Sequence edits to a minibinder against a Penicillium CFEM domain-containing protein

The target was a CFEM domain-containing protein from Penicillium.

Target sequence: MKLSMLLPLTALLSFAAADFPDEDLSQCLIKCLSMGAGVAGCSSYVDTACTCHTEAFKDTVGTCLKKSCIQEDIDTAAQLHKRVCGADQ

Starting binder sequence: SPAKLKMYMNLYDEFKEKLSEEDFKEFKRKLEEVLDKIISEGVSEEEAEQMLDKLFFKYIIKVKANN

Predicted structure:
């Protein structure tokens, strides 16, 4: 008799806990966010009160991503914008 | 810089208010680790700010996710 270990995590552990990847942002994305904050006059890309409402930030980051980064970084940036600033931004 | 330090302090207070107790406890633990690393390795001010920006931004994302 050895069926004792059949309490598997049949978990189909639902994805529900993962709103956003737990991984660090890529270095390319961080560079573009930092440059955009500098151009926009924001203290840092962490200063969302500034970055969410400043067109110069959005334009600079968008241009930097298209010129220097991969599509995954562009997609991540769009997802970040929605999460951090809301859908209207 | 003094302006950036003030930004971090304001964010700390926001995290204390808006994060779950578990998330804020983990944030504090990670913040201590980052500060200890900055001091022990003698990193530049610029490098220290990069480390702090990464940590704080992760928790901004969590605050927005928790509503």
């Amino acid at each position: 008799m050895k069926l004792s270990m059949l309490l598997p995590l049949t978990a189909l552990l639902s994805f529900a806990a993962a709103d956003f990847p737990d991984e660090d942002l890529s270095q390319c994305l961080i560079k573009c966010l930092s440059m955009g904050a500098g151009v926009a006059g924001c203290s840092s890309y962490v200063d969302t009160a500034c970055t969410c409402h400043t067109e110069a930030f959005k334009d600079t980051v968008g241009t930097c991503l298209k010129k220097s980064c991969i599509q995954e970084d562009i997609d991540t940036a769009a997802q970040l914008h929605k999460r951090v600033c809301g859908a209207d931004q | 810089s003094p302006a950036k330090l003030k930004m971090y302090m304001n964010l700390y207070d926001e995290f204390k208010e808006k994060l779950s107790e578990e998330d804020f406890k983990e944030f504090k633990r990670k913040l201590e680790e980052v500060l200890d690393k900055i001091i022990s390795e003698g990193v530049s001010e610029e490098e220290a700010e990069q480390m702090l920006d990464k940590l704080f931004f992760k928790y901004i994302i969590k605050v927005k996710a928790n509503n």

All structures and effects described here were predicted by a structural model, and none was verified by experiment.

Round 1 introduced F57Y+I61M+K64L into helix 3 of the binder, and the predicted effect was negative. Each position gave up part of its packing against the target: Y57 lost V84, M61 lost F20, and L64 lost R83. The tyrosine hydroxyl may have suited its largely nonpolar surroundings poorly, but the three effects could not be separated. The starting design remained the parent sequence.

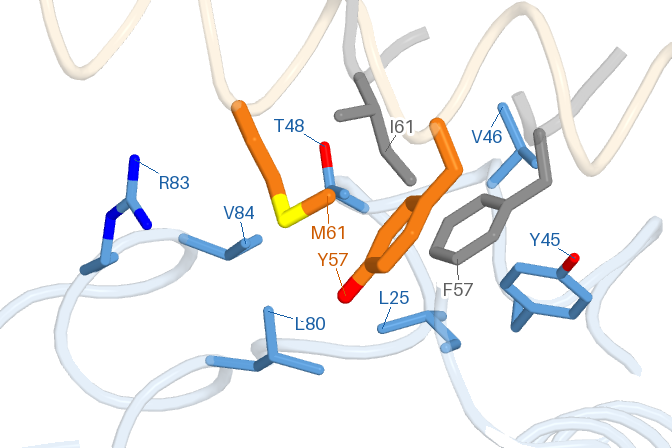
F57Y and I61M near target L25, Y45, V46, L80 and V84, with old side chains gray, new ones orange and target residues blue. Here and below, any dashes link polar atoms that lie close in one sampled model; the text follows the consensus of the predictions, so the two can differ.

Round 2 applied N10K+K30E+I39V to helices 1 and 2, giving a variant less likely to bind, by the model. None of the original residues had held a steady contact with the target, and the variant could not be placed on it reliably, so contacts offered no explanation. The edits were dropped.

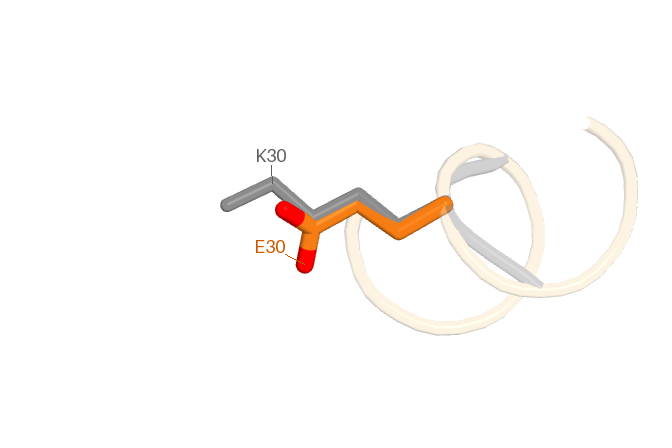
K30E, with the variant laid onto the parent's pose and no target residue near enough to draw.

In round 3, F57Y+K58R+I61Y in helix 3 was predicted to diminish binding. Y57 kept all of the phenylalanine's partners, R58 formed a salt bridge with target E23, and Y61 exchanged target L80 for R83. Binder K54 also came away from target I30. The lost nonpolar packing may have outweighed the new charge pair, and the parent sequence stood.

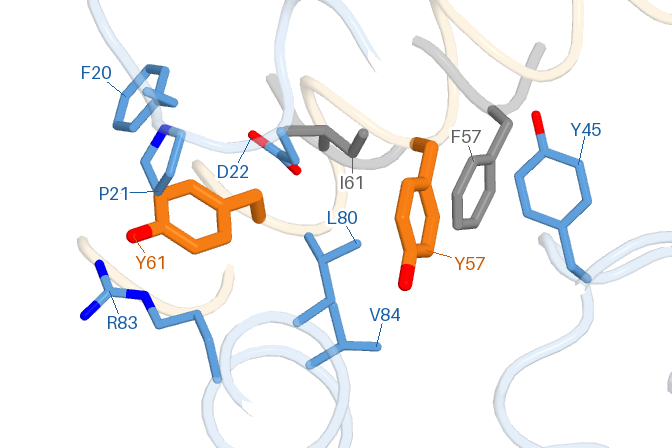
F57Y and I61Y beside target F20, Y45, L80, R83 and V84.

Round 4 tested E45K+K58R+I60V, also in helix 3, and the predicted effect was positive. Where K58 had only grazed target D22, R58 formed a salt bridge with target D24. The smaller V60 loosened its packing on target V46, and binder position 45 had no steady partner before or after. Arginine's long reach and ability to pair with a carboxylate made it a plausible source of the gain, although it was not tested alone. All three edits entered the parent sequence.

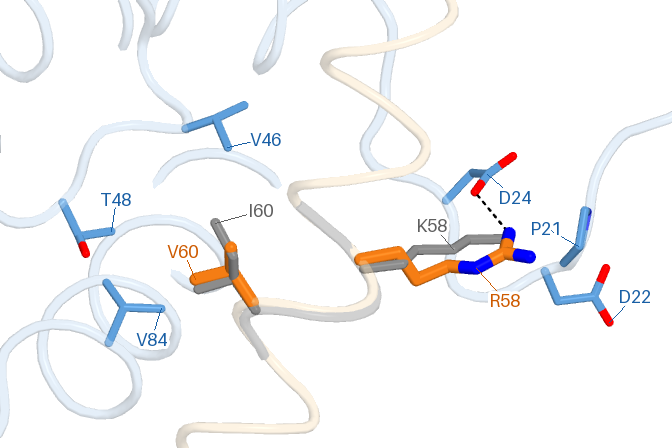
K58R and I60V with target D22, D24, V46 and T48.

Round 5 made the single edit A3N in helix 1, which was predicted to boost binding. Both alanine and asparagine merely brushed target S43, so the contacts did not explain the gain. A small polar side chain may have been better suited to the start of the helix. N3 was carried forward.

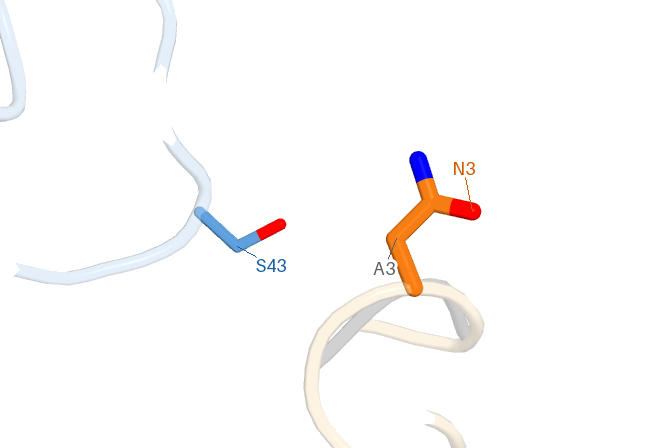
A3N next to target S43.

In round 6, K30A+K54Y+A65L in helices 2 and 3 left predicted binding about unchanged. K54 had rested on target I30 alone, whereas Y54 also reached target L13 and L25 and made a backbone hydrogen bond to target Y45. L65 kept the contact with target R83, and binder A30 had no steady partner. However, the binder shifted and its F57 lost target L80, which may have offset the added contacts. The edits were not kept.

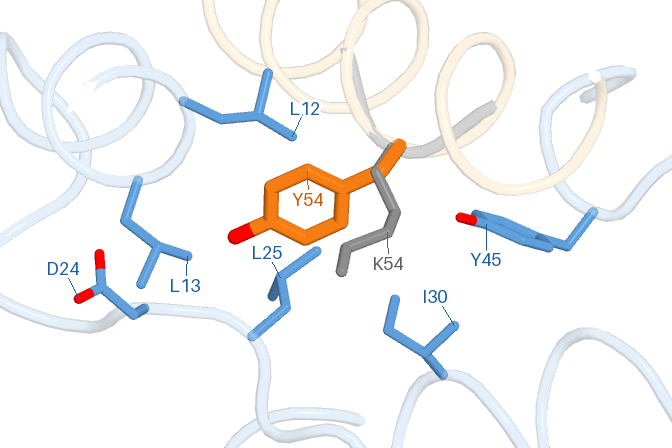
K54Y among target L13, L25, I30 and Y45, with the old binder laid onto the new pose.

Round 7 combined M7L+D53Q+F57Y in helices 1 and 3, with a neutral predicted effect. L7 retained target D47 but lost S44 and V46, while binder K4 gained packing on target S43. Q53 preserved the hydrogen bond to target S44 and the packing on Y45 and V46, suggesting that a negative charge was not essential there. Y57 matched the contacts of F57, so tyrosine appeared tolerable in this combination. The parent sequence was retained.

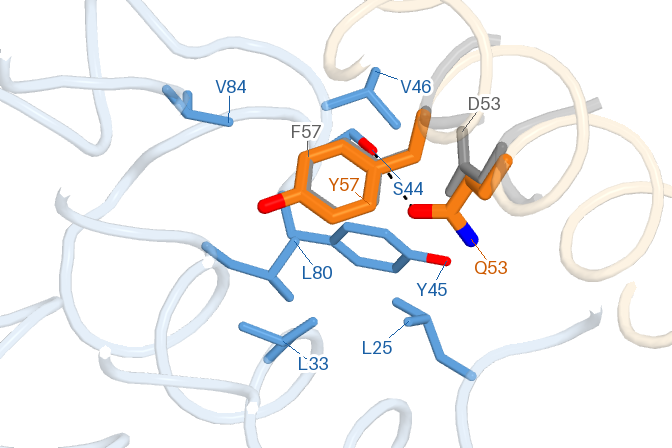
F57Y and D53Q against target L25, S44, Y45, V46 and L80.

Round 8 placed K30E+F56E in helices 2 and 3, and by the model the variant was far less likely to bind. Position 56 stayed in light contact with target V46, and binder position 30 still had no steady partner. Binder R58, however, traded its salt bridge with target D24 for packing on E23. Replacing an aromatic ring with a carboxylate near a valine may have been costly, or may have disturbed the binder's own core. Both edits were discarded.

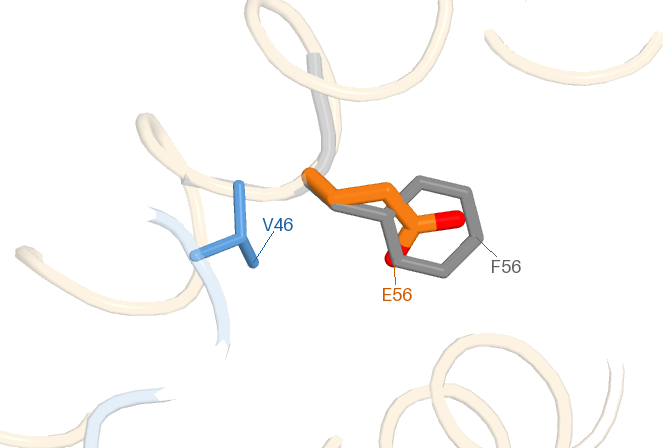
F56E near target V46, with the old binder laid onto the new pose.

In round 9, K4R+L11T in helix 1 made the design more likely to bind, by the model. K4 had only skimmed target S43 and S44, whereas R4 hydrogen-bonded to the backbone of S43. T11, like the leucine before it, made marginal contact with target V46, and binder F56 now settled against that valine. The guanidinium group, a versatile hydrogen-bond donor, may have helped secure helix 1 to this target loop. Both edits joined the parent sequence.

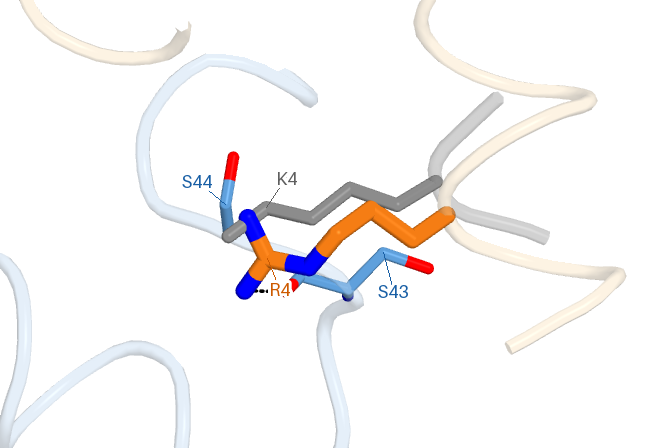
K4R beside target S43 and S44.

Round 10 introduced K28Q+K30Q into helix 2, with a negative predicted effect. Neither position engaged the target steadily before or after, so the contacts left the result unexplained. Removing two positive charges might have affected the binder's fold or its attraction to acidic target residues. The lysines were retained.

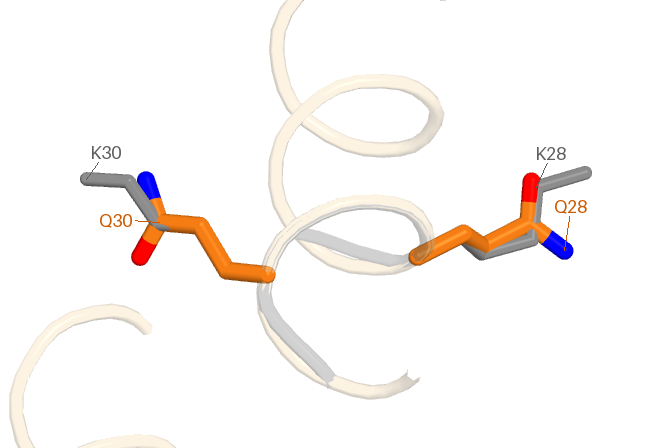
K30Q and K28Q, with the old binder laid onto the new pose and no target residue near enough to draw.

In round 11, P2L+N3A at the start of helix 1 was predicted to diminish binding. Position 2 remained without a steady partner, and position 3 still only grazed target S43. The result agreed with the preference for asparagine over alanine in round 5, although losing the proline could also have contributed. Neither edit was adopted.

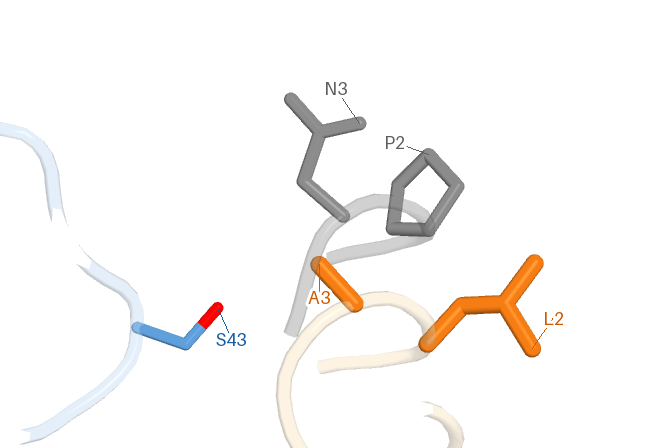
N3A and P2L near target S43.

Round 12 applied R4L+I61P+K64V to helices 1 and 3, and the predicted effect was strongly negative. L4 lay against target S43, but its side chain could not supply arginine's hydrogen bond. P61 contacted target F20 in place of L80, while V64 stayed on target V84. The binder shifted, and its M7 lost target S44. Proline lacks the backbone amide hydrogen that a helix relies on and may have distorted helix 3. The parent sequence was unchanged.

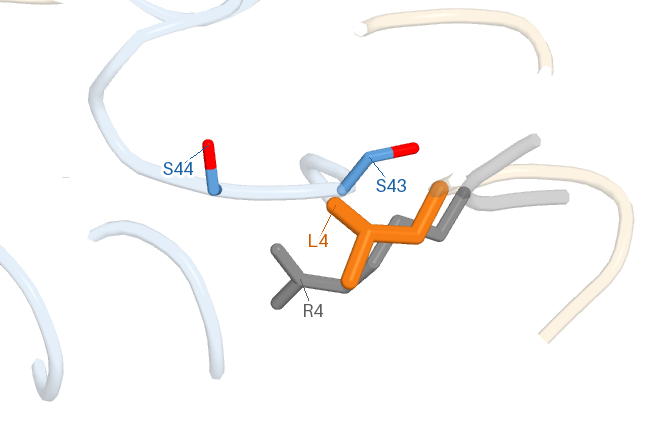
R4L beside target S43 and S44.

Round 13 tested N3Q+F57I in helices 1 and 3, which the model judged less likely to bind. Q3 touched target S43 as lightly as N3 had. I57 kept target Y45 and V46 but lost L25, L80 and V84, suggesting that a shorter, branched side chain could not span the hydrophobic patch as the ring did. Elsewhere, binder V60 gained target V84 and binder M7 lost target S44. The variant was set aside.

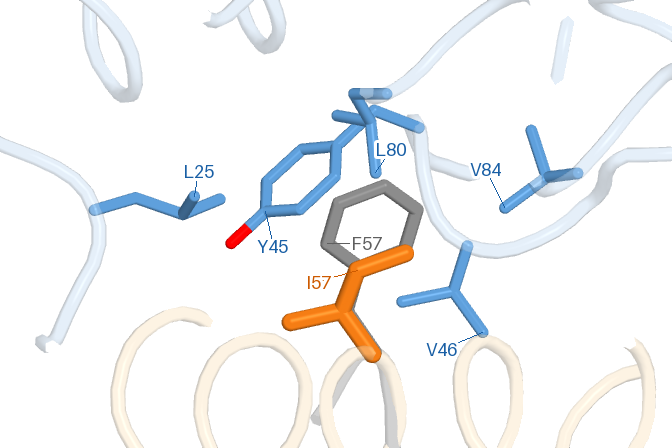
F57I among target L25, Y45, V46, L80 and V84.

In round 14, K54I in helix 3 made no appreciable difference to predicted binding. Isoleucine lay against target I30 as lysine had, presumably because both offer a hydrocarbon surface. Binder F57 lost target L80, and binder R58 lost its salt bridge with target D24, so either these contacts were dispensable here or the isoleucine compensated. K54 stayed in the parent sequence.

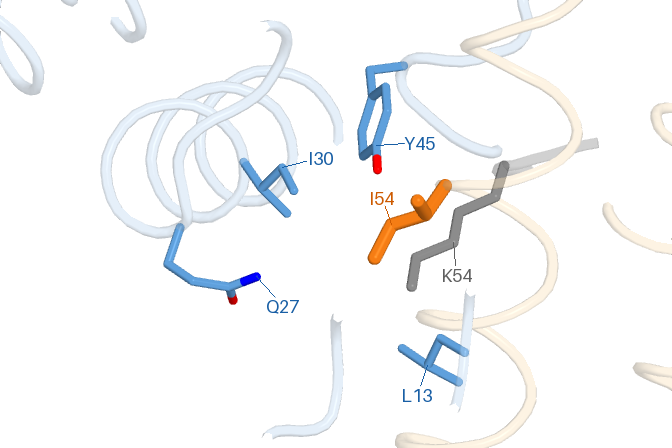
K54I with target L13, Q27, I30 and Y45.

Round 15 combined R4K+T11R+F57L in helices 1 and 3 and was predicted to diminish binding greatly. The model found no reliable placement for the variant, so its contacts could not be read. The edits removed the arginine bonded to target S43, put a charge near target V46 and took the ring out of the hydrophobic patch. Any of these could have contributed, and none was kept.

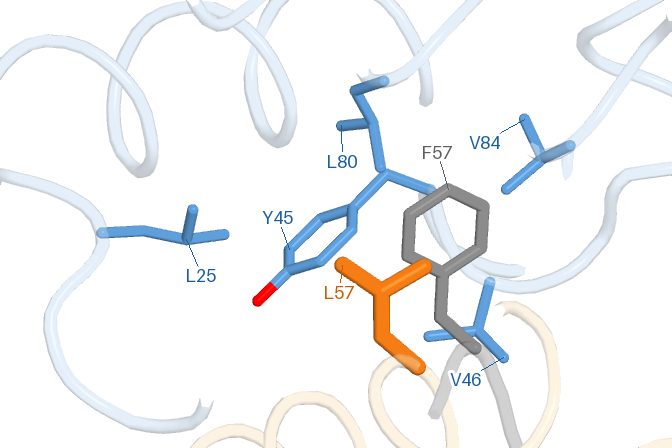
F57L with target L25, Y45, V46, L80 and V84.

In round 16, N3A+V34T+R58K changed one residue in each helix, and the predicted effect was negative. K58 lost the salt bridge with target D24 and found no other steady partner, suggesting that positive charge alone did not replace arginine. A3 still brushed target S43, and binder position 34 had no lasting contact in either form. Because N3A undid an earlier gain, the loss could not be assigned to R58K alone. The edits were rejected.

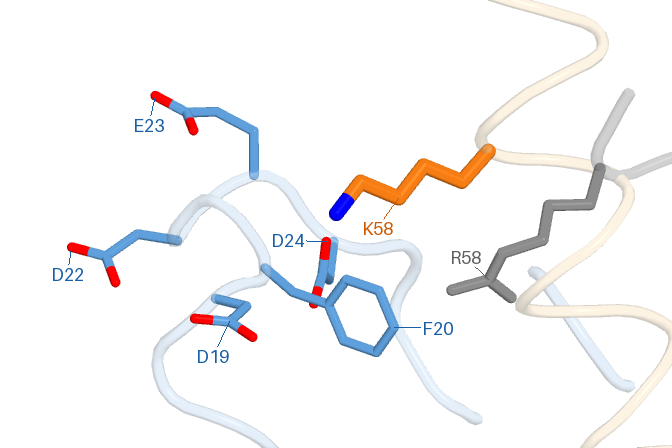
R58K near target D22, E23 and D24.

The best design was the parent sequence established in round 9, carrying A3N+K4R+L11T+E45K+K58R+I60V. By the model, it was far more likely to bind than the starting design, and its interface was predicted with confidence.

Final binder sequence: SPNRLKMYMNTYDEFKEKLSEEDFKEFKRKLEEVLDKIISEGVSKEEAEQMLDKLFFRYVIKVKANN

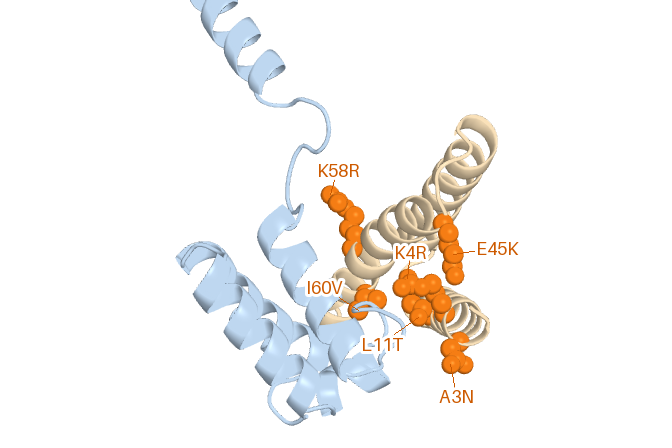
The final complex, with the target pale blue, the binder pale orange and side chains that differ from the start as orange spheres.

Overall, the predictions favored an aromatic ring at binder position 57, spanning target L25, Y45, V46, L80 and V84. Phenylalanine served there, no variant with tyrosine improved on it, and those with isoleucine or leucine fared worse, always alongside other edits. Hydrocarbon surfaces surrounded this ring, with binder M7 on the target loop from S43 to D47, F56 on target V46, I61 on target L80, and K54 and K64 on target I30 and V84, respectively. Position 54 was permissive, accepting isoleucine and, in combination, tyrosine.

Around this patch, the model favored polar side chains with specific partners: arginine at binder position 4 for the backbone of target S43, a hydrogen-bonding residue at 53 for target S44, and arginine at 58 for target D24, although neither arginine was tested alone. Asparagine at binder position 3 was the only gain isolated by a single edit. The predictions argued, through combined edits, against a charge at 56, a smaller aliphatic residue at 57 and proline at 61. They also advised care away from the interface, since variants altered only there were still predicted to bind less well.